Biochemist: The starting design is a nanobody against a cyclophilin-like domain-containing protein from Desulfovibrio.

The target sequence is MLLKLLRMSARLFLRAVFLVLLTSLPVQDAAAGPGDVQVRLLFAGQEARVVLKDTPAARGLCALLPLELTFEDYNATEKIAVLPKRLSIGESPTICDPEPGTLAYFIPWGNLAIFYRDFRLSRNLVPLGRVVSGLEALGSMQGDFLLRMERVQ

The nanobody sequence is EVQLVESGGGLVQPGGSLRLSCAASGFTIRTYVMAWFRQAPGKEREFVAESNIYVPTKYGASVVGRFTMSRDDSKNTVYLQMNSLRAEDTAVYYCAAIRVDSRSLDFDYWGQGTLVTVSS

Predicted complex (target, then binder):
Amino acid sequence: MLLKLLRMSARLFLRAVFLVLLTSLPVQDAAAGPGDVQVRLLFAGQEARVVLKDTPAARGLCALLPLELTFEDYNATEKIAVLPKRLSIGESPTICDPEPGTLAYFIPWGNLAIFYRDFRLSRNLVPLGRVVSGLEALGSMQGDFLLRMERVQ
Amino acid sequence: EVQLVESGGGLVQPGGSLRLSCAASGFTIRTYVMAWFRQAPGKEREFVAESNIYVPTKYGASVVGRFTMSRDDSKNTVYLQMNSLRAEDTAVYYCAAIRVDSRSLDFDYWGQGTLVTVSS
Repeated sequence: MLLKLLRMSARLFLRAVFLVLLTSLPVQDAAAGPGDVQVRLLFAGQEARVVLKDTPAARGLCALLPLELTFEDYNATEKIAVLPKRLSIGESPTICDPEPGTLAYFIPWGNLAIFYRDFRLSRNLVPLGRVVSGLEALGSMQGDFLLRMERVQ
Repeated sequence: EVQLVESGGGLVQPGGSLRLSCAASGFTIRTYVMAWFRQAPGKEREFVAESNIYVPTKYGASVVGRFTMSRDDSKNTVYLQMNSLRAEDTAVYYCAAIRVDSRSLDFDYWGQGTLVTVSS
């Protein structure tokens, strides 16, 4: 009787340890995976959050932070601002099918673009990241506005 | 008026080489994305090469390593050097252009094409 109880306890203990190890594994998703760099966008007393891609161009943007830029509406689909320095593209993708929330870089004019509506598959548009919160507020801004970009620590 | 005029097509044996030219007028190629496409009878138009001053020249998977695209700004002309030609390269070759600051993947200007035939 005692030996059966010890065997059952050992089996149950081994299952519990295995389940705990499985539940302690990091959960990764597109919005907040391990190693993700987040950027805070501060504008008109409001905040949006961006998760940057792990690409040469996105790392180049991150290296310029913090930034204060004047954003303006473009084509009623995106908010744009010229960067003070061109990004080094490296192996980054240079074609993008932007969706609402896409943060991208347009190579010919050296500007950031934050899409708040769909746009067509585009040449010379480098995806940098995605807005994970605050997009509706950003897309609703009227006229030109000041926006501060900074890393989230 | 914008025009693109391709030349240099012809009959060539498998394993041979051919150089195509595309002379542009009405704009300067320096501020344009310039590209080569080809279309075999009964097939969809296929991307061959694209020259863009902001990124490395891109090539279609079927031609990479065999074809080289180049520019001569002084002659307002682009070239396609085609080496190690195969029967599958038989097509009408088209030059295309769009402003470099356009986001469109389409092209605004097209030439009339030049025929390349690769045959024994």

Numbering each chain sequentially, without an antibody scheme, how do they sit together?

Structural biologist: All structures and outcomes here are computed, so each verdict on binding is a prediction from a modelled interface, not a measurement.

The binder's Val33 in CDR1 rests against target Arg123. In CDR2, Glu50 forms a salt bridge with that arginine, Asn52 and Lys58 hydrogen-bond to target Asn124 and Thr94 respectively, Tyr54 covers target Ile107 and Pro108, and Val55 meets Thr94. CDR3 reaches from target Trp109, through binder Asp101, to target Glu78, Ile95 and Leu121, through binder Arg103 and Leu105.

Biochemist: The first step puts threonine in place of the binder's Asp101. What happens?

Structural biologist: Predicted affinity is essentially unchanged, and the start remains the running best. Aspartate lies against target Trp109 and hydrogen-bonds to it, whereas threonine only grazes Phe106, Pro108 and Trp109. That bond appears dispensable.

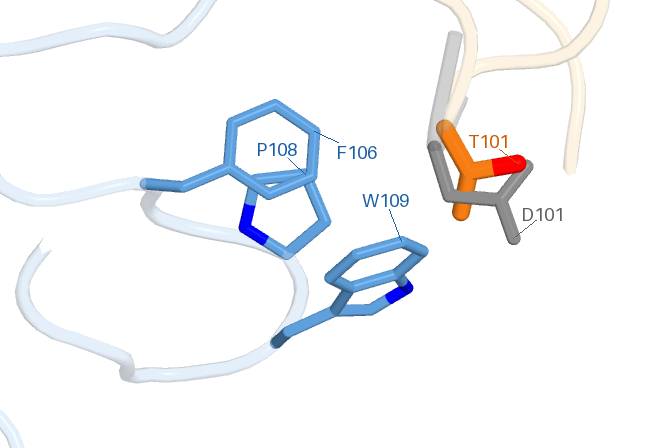
Threonine in place of Asp101 near target Phe106, Pro108 and Trp109, with the old side chain gray, the new one orange and target residues blue. The close-ups each come from a single predicted structure, whose polar contacts are dashed; the description keeps to bonds found in a majority of the models.

Biochemist: What about arginine in place of Tyr54, threonine in place of Ile98 and proline in place of Leu105?

Structural biologist: The modelled interface deteriorates sharply, and all three are dropped. No reliable placement emerges, so I can only describe what is at stake. Tyr54 covers a nonpolar target patch, Ile98 skims target Arg123, and Leu105 nestles against target Ile95, Leu121 and Arg123. Proline could also distort CDR3, but the causes cannot be separated.

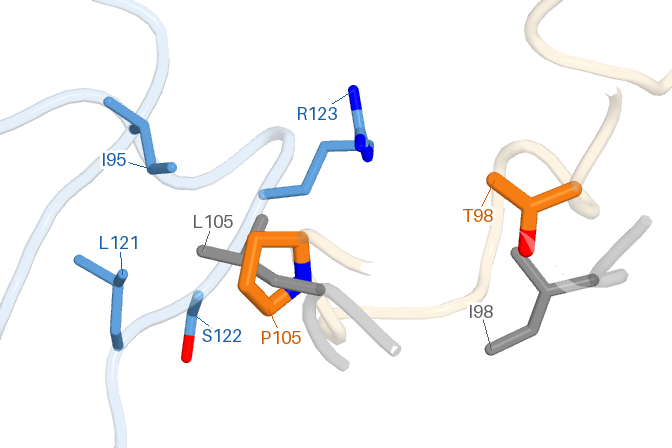
Proline in place of Leu105 and threonine in place of Ile98, with target Ile95, Leu121, Ser122 and Arg123.

Biochemist: And glutamine in place of Asn52, in CDR2?

Structural biologist: It is predicted to improve binding and becomes the running best. Both amides hydrogen-bond to target Asn124, but the surroundings shift. Binder Tyr54 trades target Pro108 for Arg86, Val55 moves from target Thr94 to Ile107, and Val100 gains target Pro108. The extra methylene may let the loops settle better while preserving the bond.

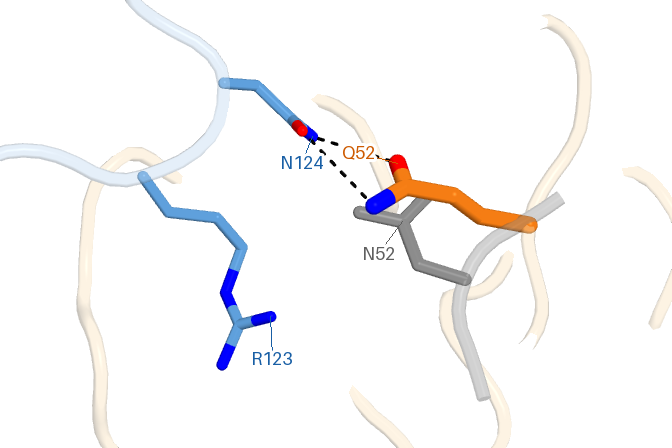
Glutamine in place of Asn52, with target Arg123 and Asn124.

Biochemist: Next come threonine in place of Val100, aspartate in place of Arg103 and glycine in place of Ser104.

Structural biologist: That variant is far less likely to bind, by the model, and is discarded without a trustworthy bound structure. In the running best, Val100 and Ser104 make backbone hydrogen bonds to target Asn124 and Arg123 respectively. Arg103 pairs with target Glu78 and lies along Phe106, Phe119 and Ser122. Aspartate would turn that attraction into possible repulsion, a plausible cause that this step does not isolate.

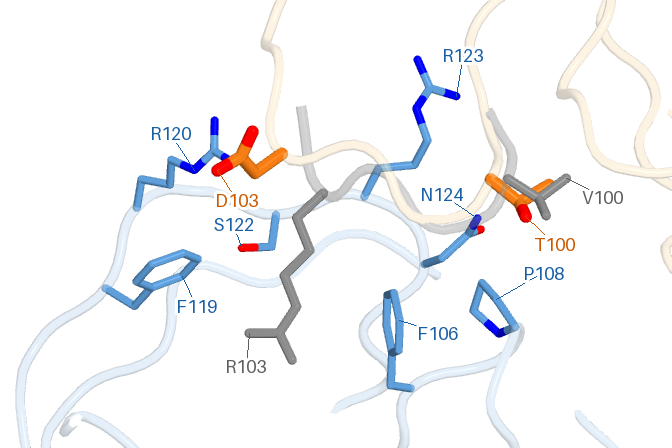
Aspartate in place of Arg103 and threonine in place of Val100, overlaid on the earlier pose, with target residues including Phe106, Pro108, Phe119, Arg123 and Asn124.

Biochemist: How does threonine in place of Ile98 fare alone?

Structural biologist: It is level by the score, so isoleucine stays. Either residue only brushes target Arg123. This suggests that the earlier loss involving this mutation came from position 54, position 105 or the combination.

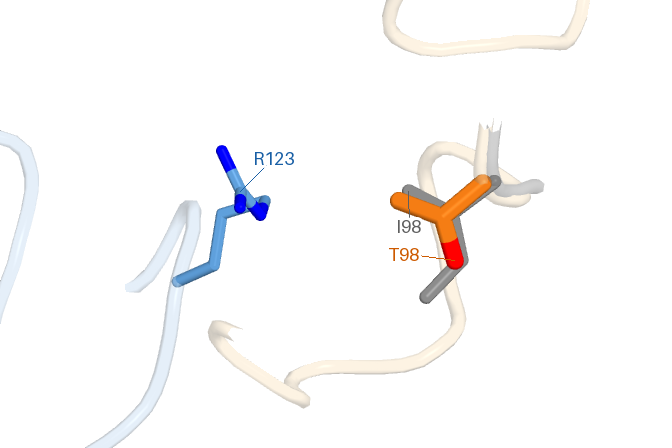
Threonine in place of Ile98, with target Arg123.

Biochemist: Now take valine in place of Glu50, serine in place of Pro56 and glutamate in place of Ile98.

Structural biologist: Predicted affinity decreases greatly, and the running best stands. Valine cannot keep the salt bridge to target Arg123 and finds no consistent partner. Serine loses proline's faint contact with target Gly90. Glu98 still only skims Arg123, so its charge supplies no replacement bridge. I suspect the loss of Glu50 most, though it is never changed alone.

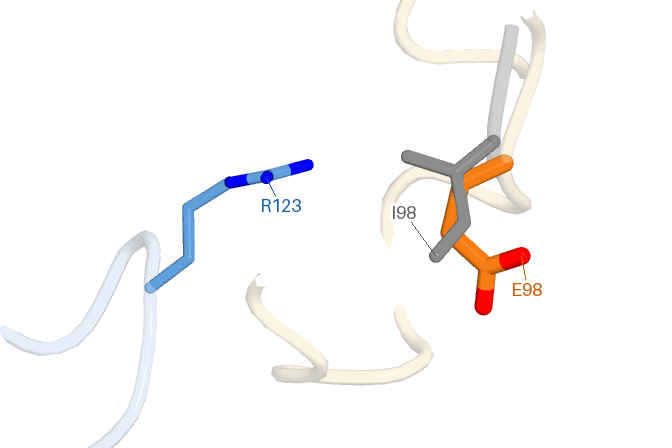
Glutamate in place of Ile98, with target Arg123.

Biochemist: What of tryptophan in place of Tyr54, glutamine in place of Val100 and tyrosine in place of the binder's Phe107?

Structural biologist: The modelled interface improves, and all three carry forward. Tryptophan keeps target Arg86 and Ile107 and adds Pro108, plausibly because its larger ring spans the patch. Gln100 retains valine's contact with Pro108 and its backbone bond to target Asn124. Tyr107 touches target Arg123 more lightly than phenylalanine does. The ring at 54 is an appealing explanation, but the credit belongs to the set.

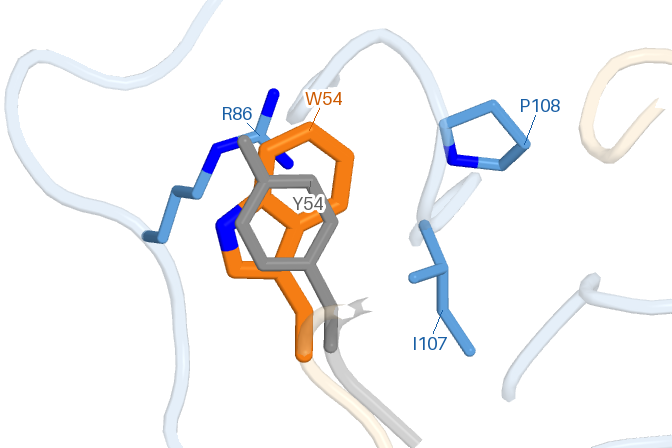
Tryptophan in place of Tyr54, with target Arg86, Ile107 and Pro108.

Biochemist: Then leucine in place of Val55?

Structural biologist: It is far inferior by the score, so valine remains. Leucine keeps target Ile107 and adds Ile89 and Thr94, but binder Gln100 loses target Pro108. The longer side chain may nudge the binder out of its seat. Touching more residues need not mean fitting better.

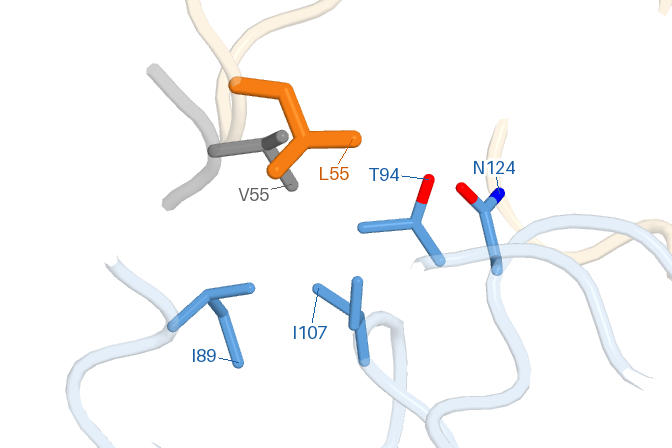
Leucine in place of Val55, with target Ile89, Thr94, Ile107 and Asn124.

Biochemist: In CDR3, what does phenylalanine in place of Leu105 do?

Structural biologist: It is predicted to impair binding and is not kept. The ring retains target Ile95, Leu121 and Arg123 and adds Ser122, but the backbone hydrogen bond that Leu105 makes to Arg123 in the running best disappears. Accommodating the ring may displace the main chain.

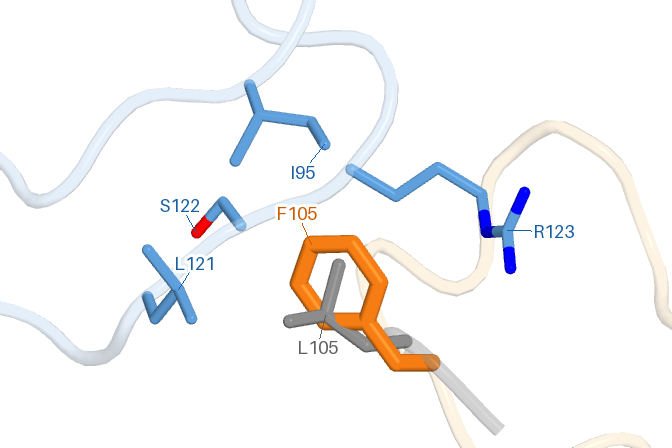
Phenylalanine in place of Leu105, with target Ile95, Leu121, Ser122 and Arg123.

Biochemist: Consider threonine in place of Val55, glutamate in place of Pro56 and phenylalanine in place of Tyr107.

Structural biologist: The modelled interface deteriorates badly, and none is adopted. Residue 55 leaves target Ile107 for Ile89, and Glu56 has no lasting partner, while Phe107 regains closer contact with target Arg123. Binder Gln100 and Asp101 also lose their packing against target Pro108 and Trp109. A disturbance in CDR2 may be spreading to CDR3, though no single mutation can be blamed.

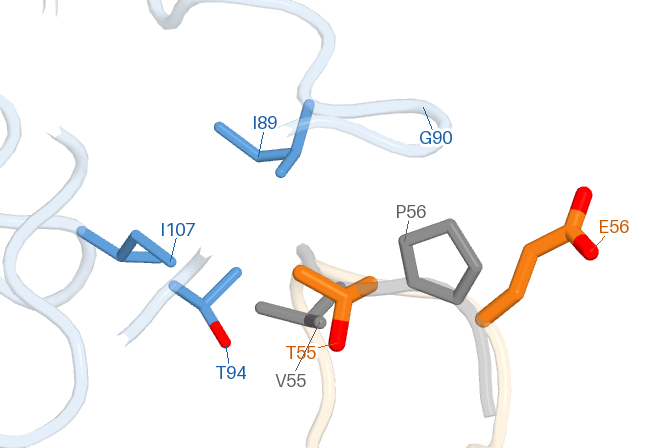
Threonine in place of Val55 and glutamate in place of Pro56, with target Ile89, Gly90, Thr94 and Ile107.

Biochemist: And lysine in place of Arg103?

Structural biologist: The variant is about as likely to bind, by the model, and arginine stays. Lysine reproduces the salt bridge with target Glu78, the packing along Phe106, Phe119 and Ser122, and the main-chain bond with Arg123. A positive charge on a long stem seems sufficient.

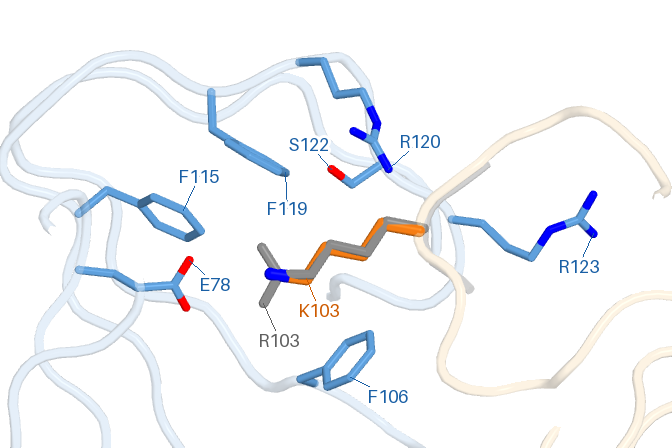
Lysine in place of Arg103, with target residues including Glu78, Phe106, Phe119, Ser122 and Arg123.

Biochemist: What about arginine in place of Lys58?

Structural biologist: Predicted affinity holds steady, so lysine is retained. Arginine gives up the hydrogen bond to target Thr94 and brings its positive charge near target Arg123. Both look unfavorable, so the contacts do not explain the tie.

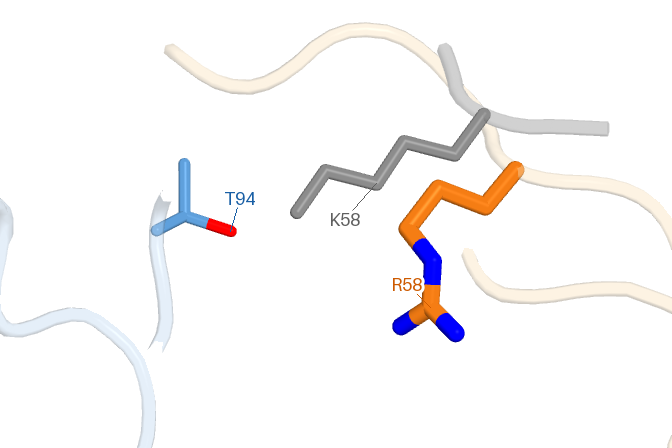
Arginine in place of Lys58, with target Thr94.

Biochemist: How does glutamine in place of Trp54 turn out?

Structural biologist: It is predicted to impair binding severely, and tryptophan stays. Glutamine still lies against target Arg86 and even hydrogen-bonds to it, but abandons Ile107 and Pro108. A polar bond apparently cannot repay the loss of that nonpolar cover.

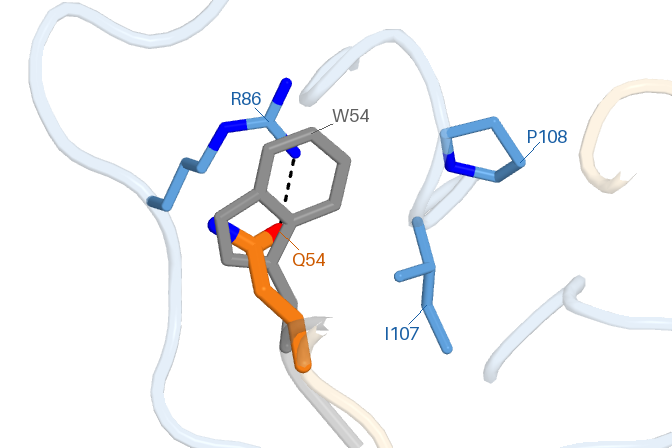
Glutamine in place of Trp54, with target Arg86, Ile107 and Pro108.

Biochemist: Take isoleucine in place of Val55, leucine in place of Arg103 and proline in place of Leu105.

Structural biologist: The result is far inferior by the score and is set aside, with no dependable pose to inspect. Isoleucine adds bulk where valine meets target Ile107, leucine cannot pair with target Glu78, and proline lacks a backbone NH and leucine's reach toward target Ile95 and Leu121. Any of these could contribute.

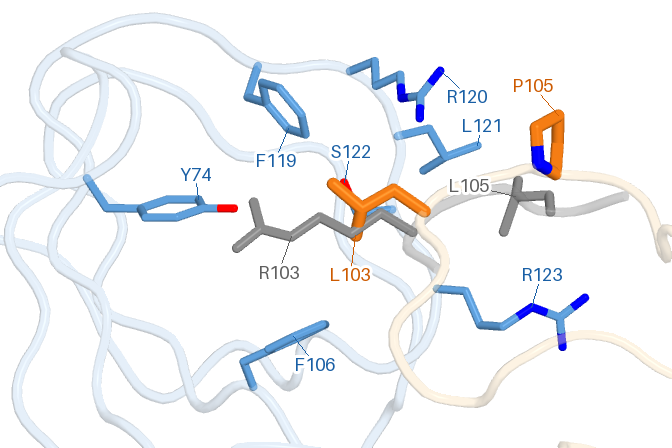
Leucine in place of Arg103 and proline in place of Leu105, overlaid on the earlier pose, with target residues including Tyr74, Phe106, Phe119, Leu121 and Arg123.

Biochemist: And asparagine in place of Ser102, in CDR3?

Structural biologist: Predicted affinity increases, making this the running best. Both residues have only marginal contact with target Arg123, so the contacts do not account for the gain. An effect on loop shape is possible but speculative.

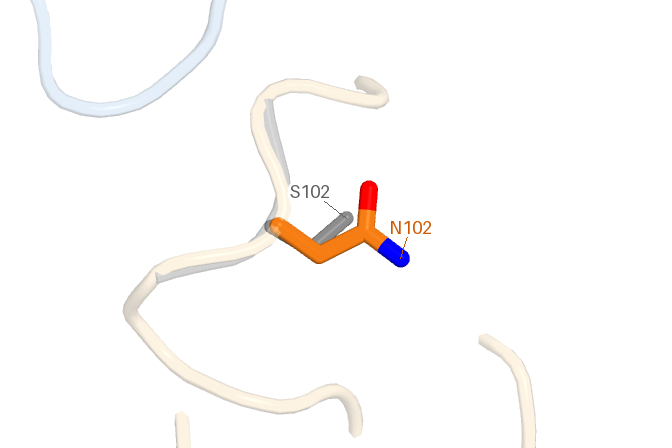
Asparagine in place of Ser102, with no target residue near enough to be drawn.

Biochemist: What does leucine in place of Ile98 give?

Structural biologist: The modelled interface is about as good, and isoleucine is kept. Leucine sits more fully against target Arg123, but the closer contact brings no clear benefit.

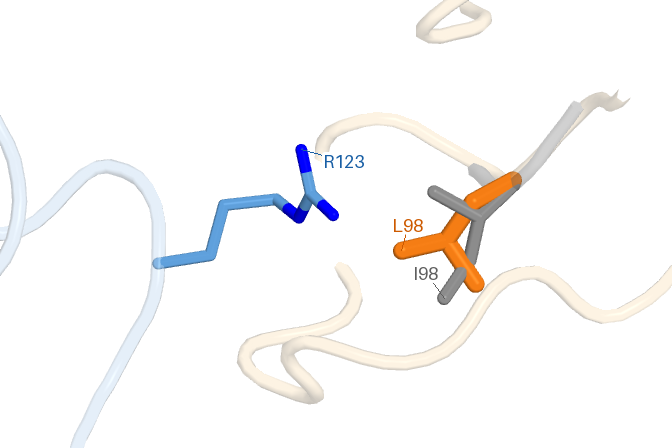
Leucine in place of Ile98, with target Arg123.

Biochemist: Which design is best overall?

Structural biologist: The one carrying Gln52, Trp54, Gln100, Asn102 and Tyr107. It is far superior to the start by the score, with a confidently predicted interface.

Its sequence is EVQLVESGGGLVQPGGSLRLSCAASGFTIRTYVMAWFRQAPGKEREFVAESQIWVPTKYGASVVGRFTMSRDDSKNTVYLQMNSLRAEDTAVYYCAAIRQDNRSLDYDYWGQGTLVTVSS

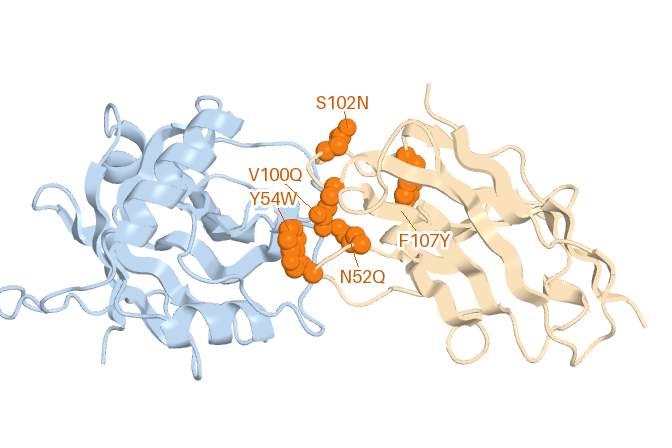
The final complex, with the target pale blue, the binder pale orange and side chains differing from the start as orange spheres.

Biochemist: So what does this target want from a binder?

Structural biologist: The predictions favor surrounding target Arg123, with binder Glu50 as its charge partner, Val33 and Leu105 against it, and backbone bonds from residues 103 to 105. They favor glutamine at 52 for target Asn124, a large aromatic at 54 across target Arg86, Ile107 and Pro108, compact valine at 55, and arginine or lysine at 103 for target Glu78. Asparagine at 102 helps for unclear reasons, while 58, 98 and 101 tolerate the single mutations tried.

They disfavor glutamine at 54, leucine at 55 and phenylalanine at 105. Removing the charge at 50 or 103, replacing Pro56 or putting proline at 105 also looks risky, although that evidence comes only from combined mutations.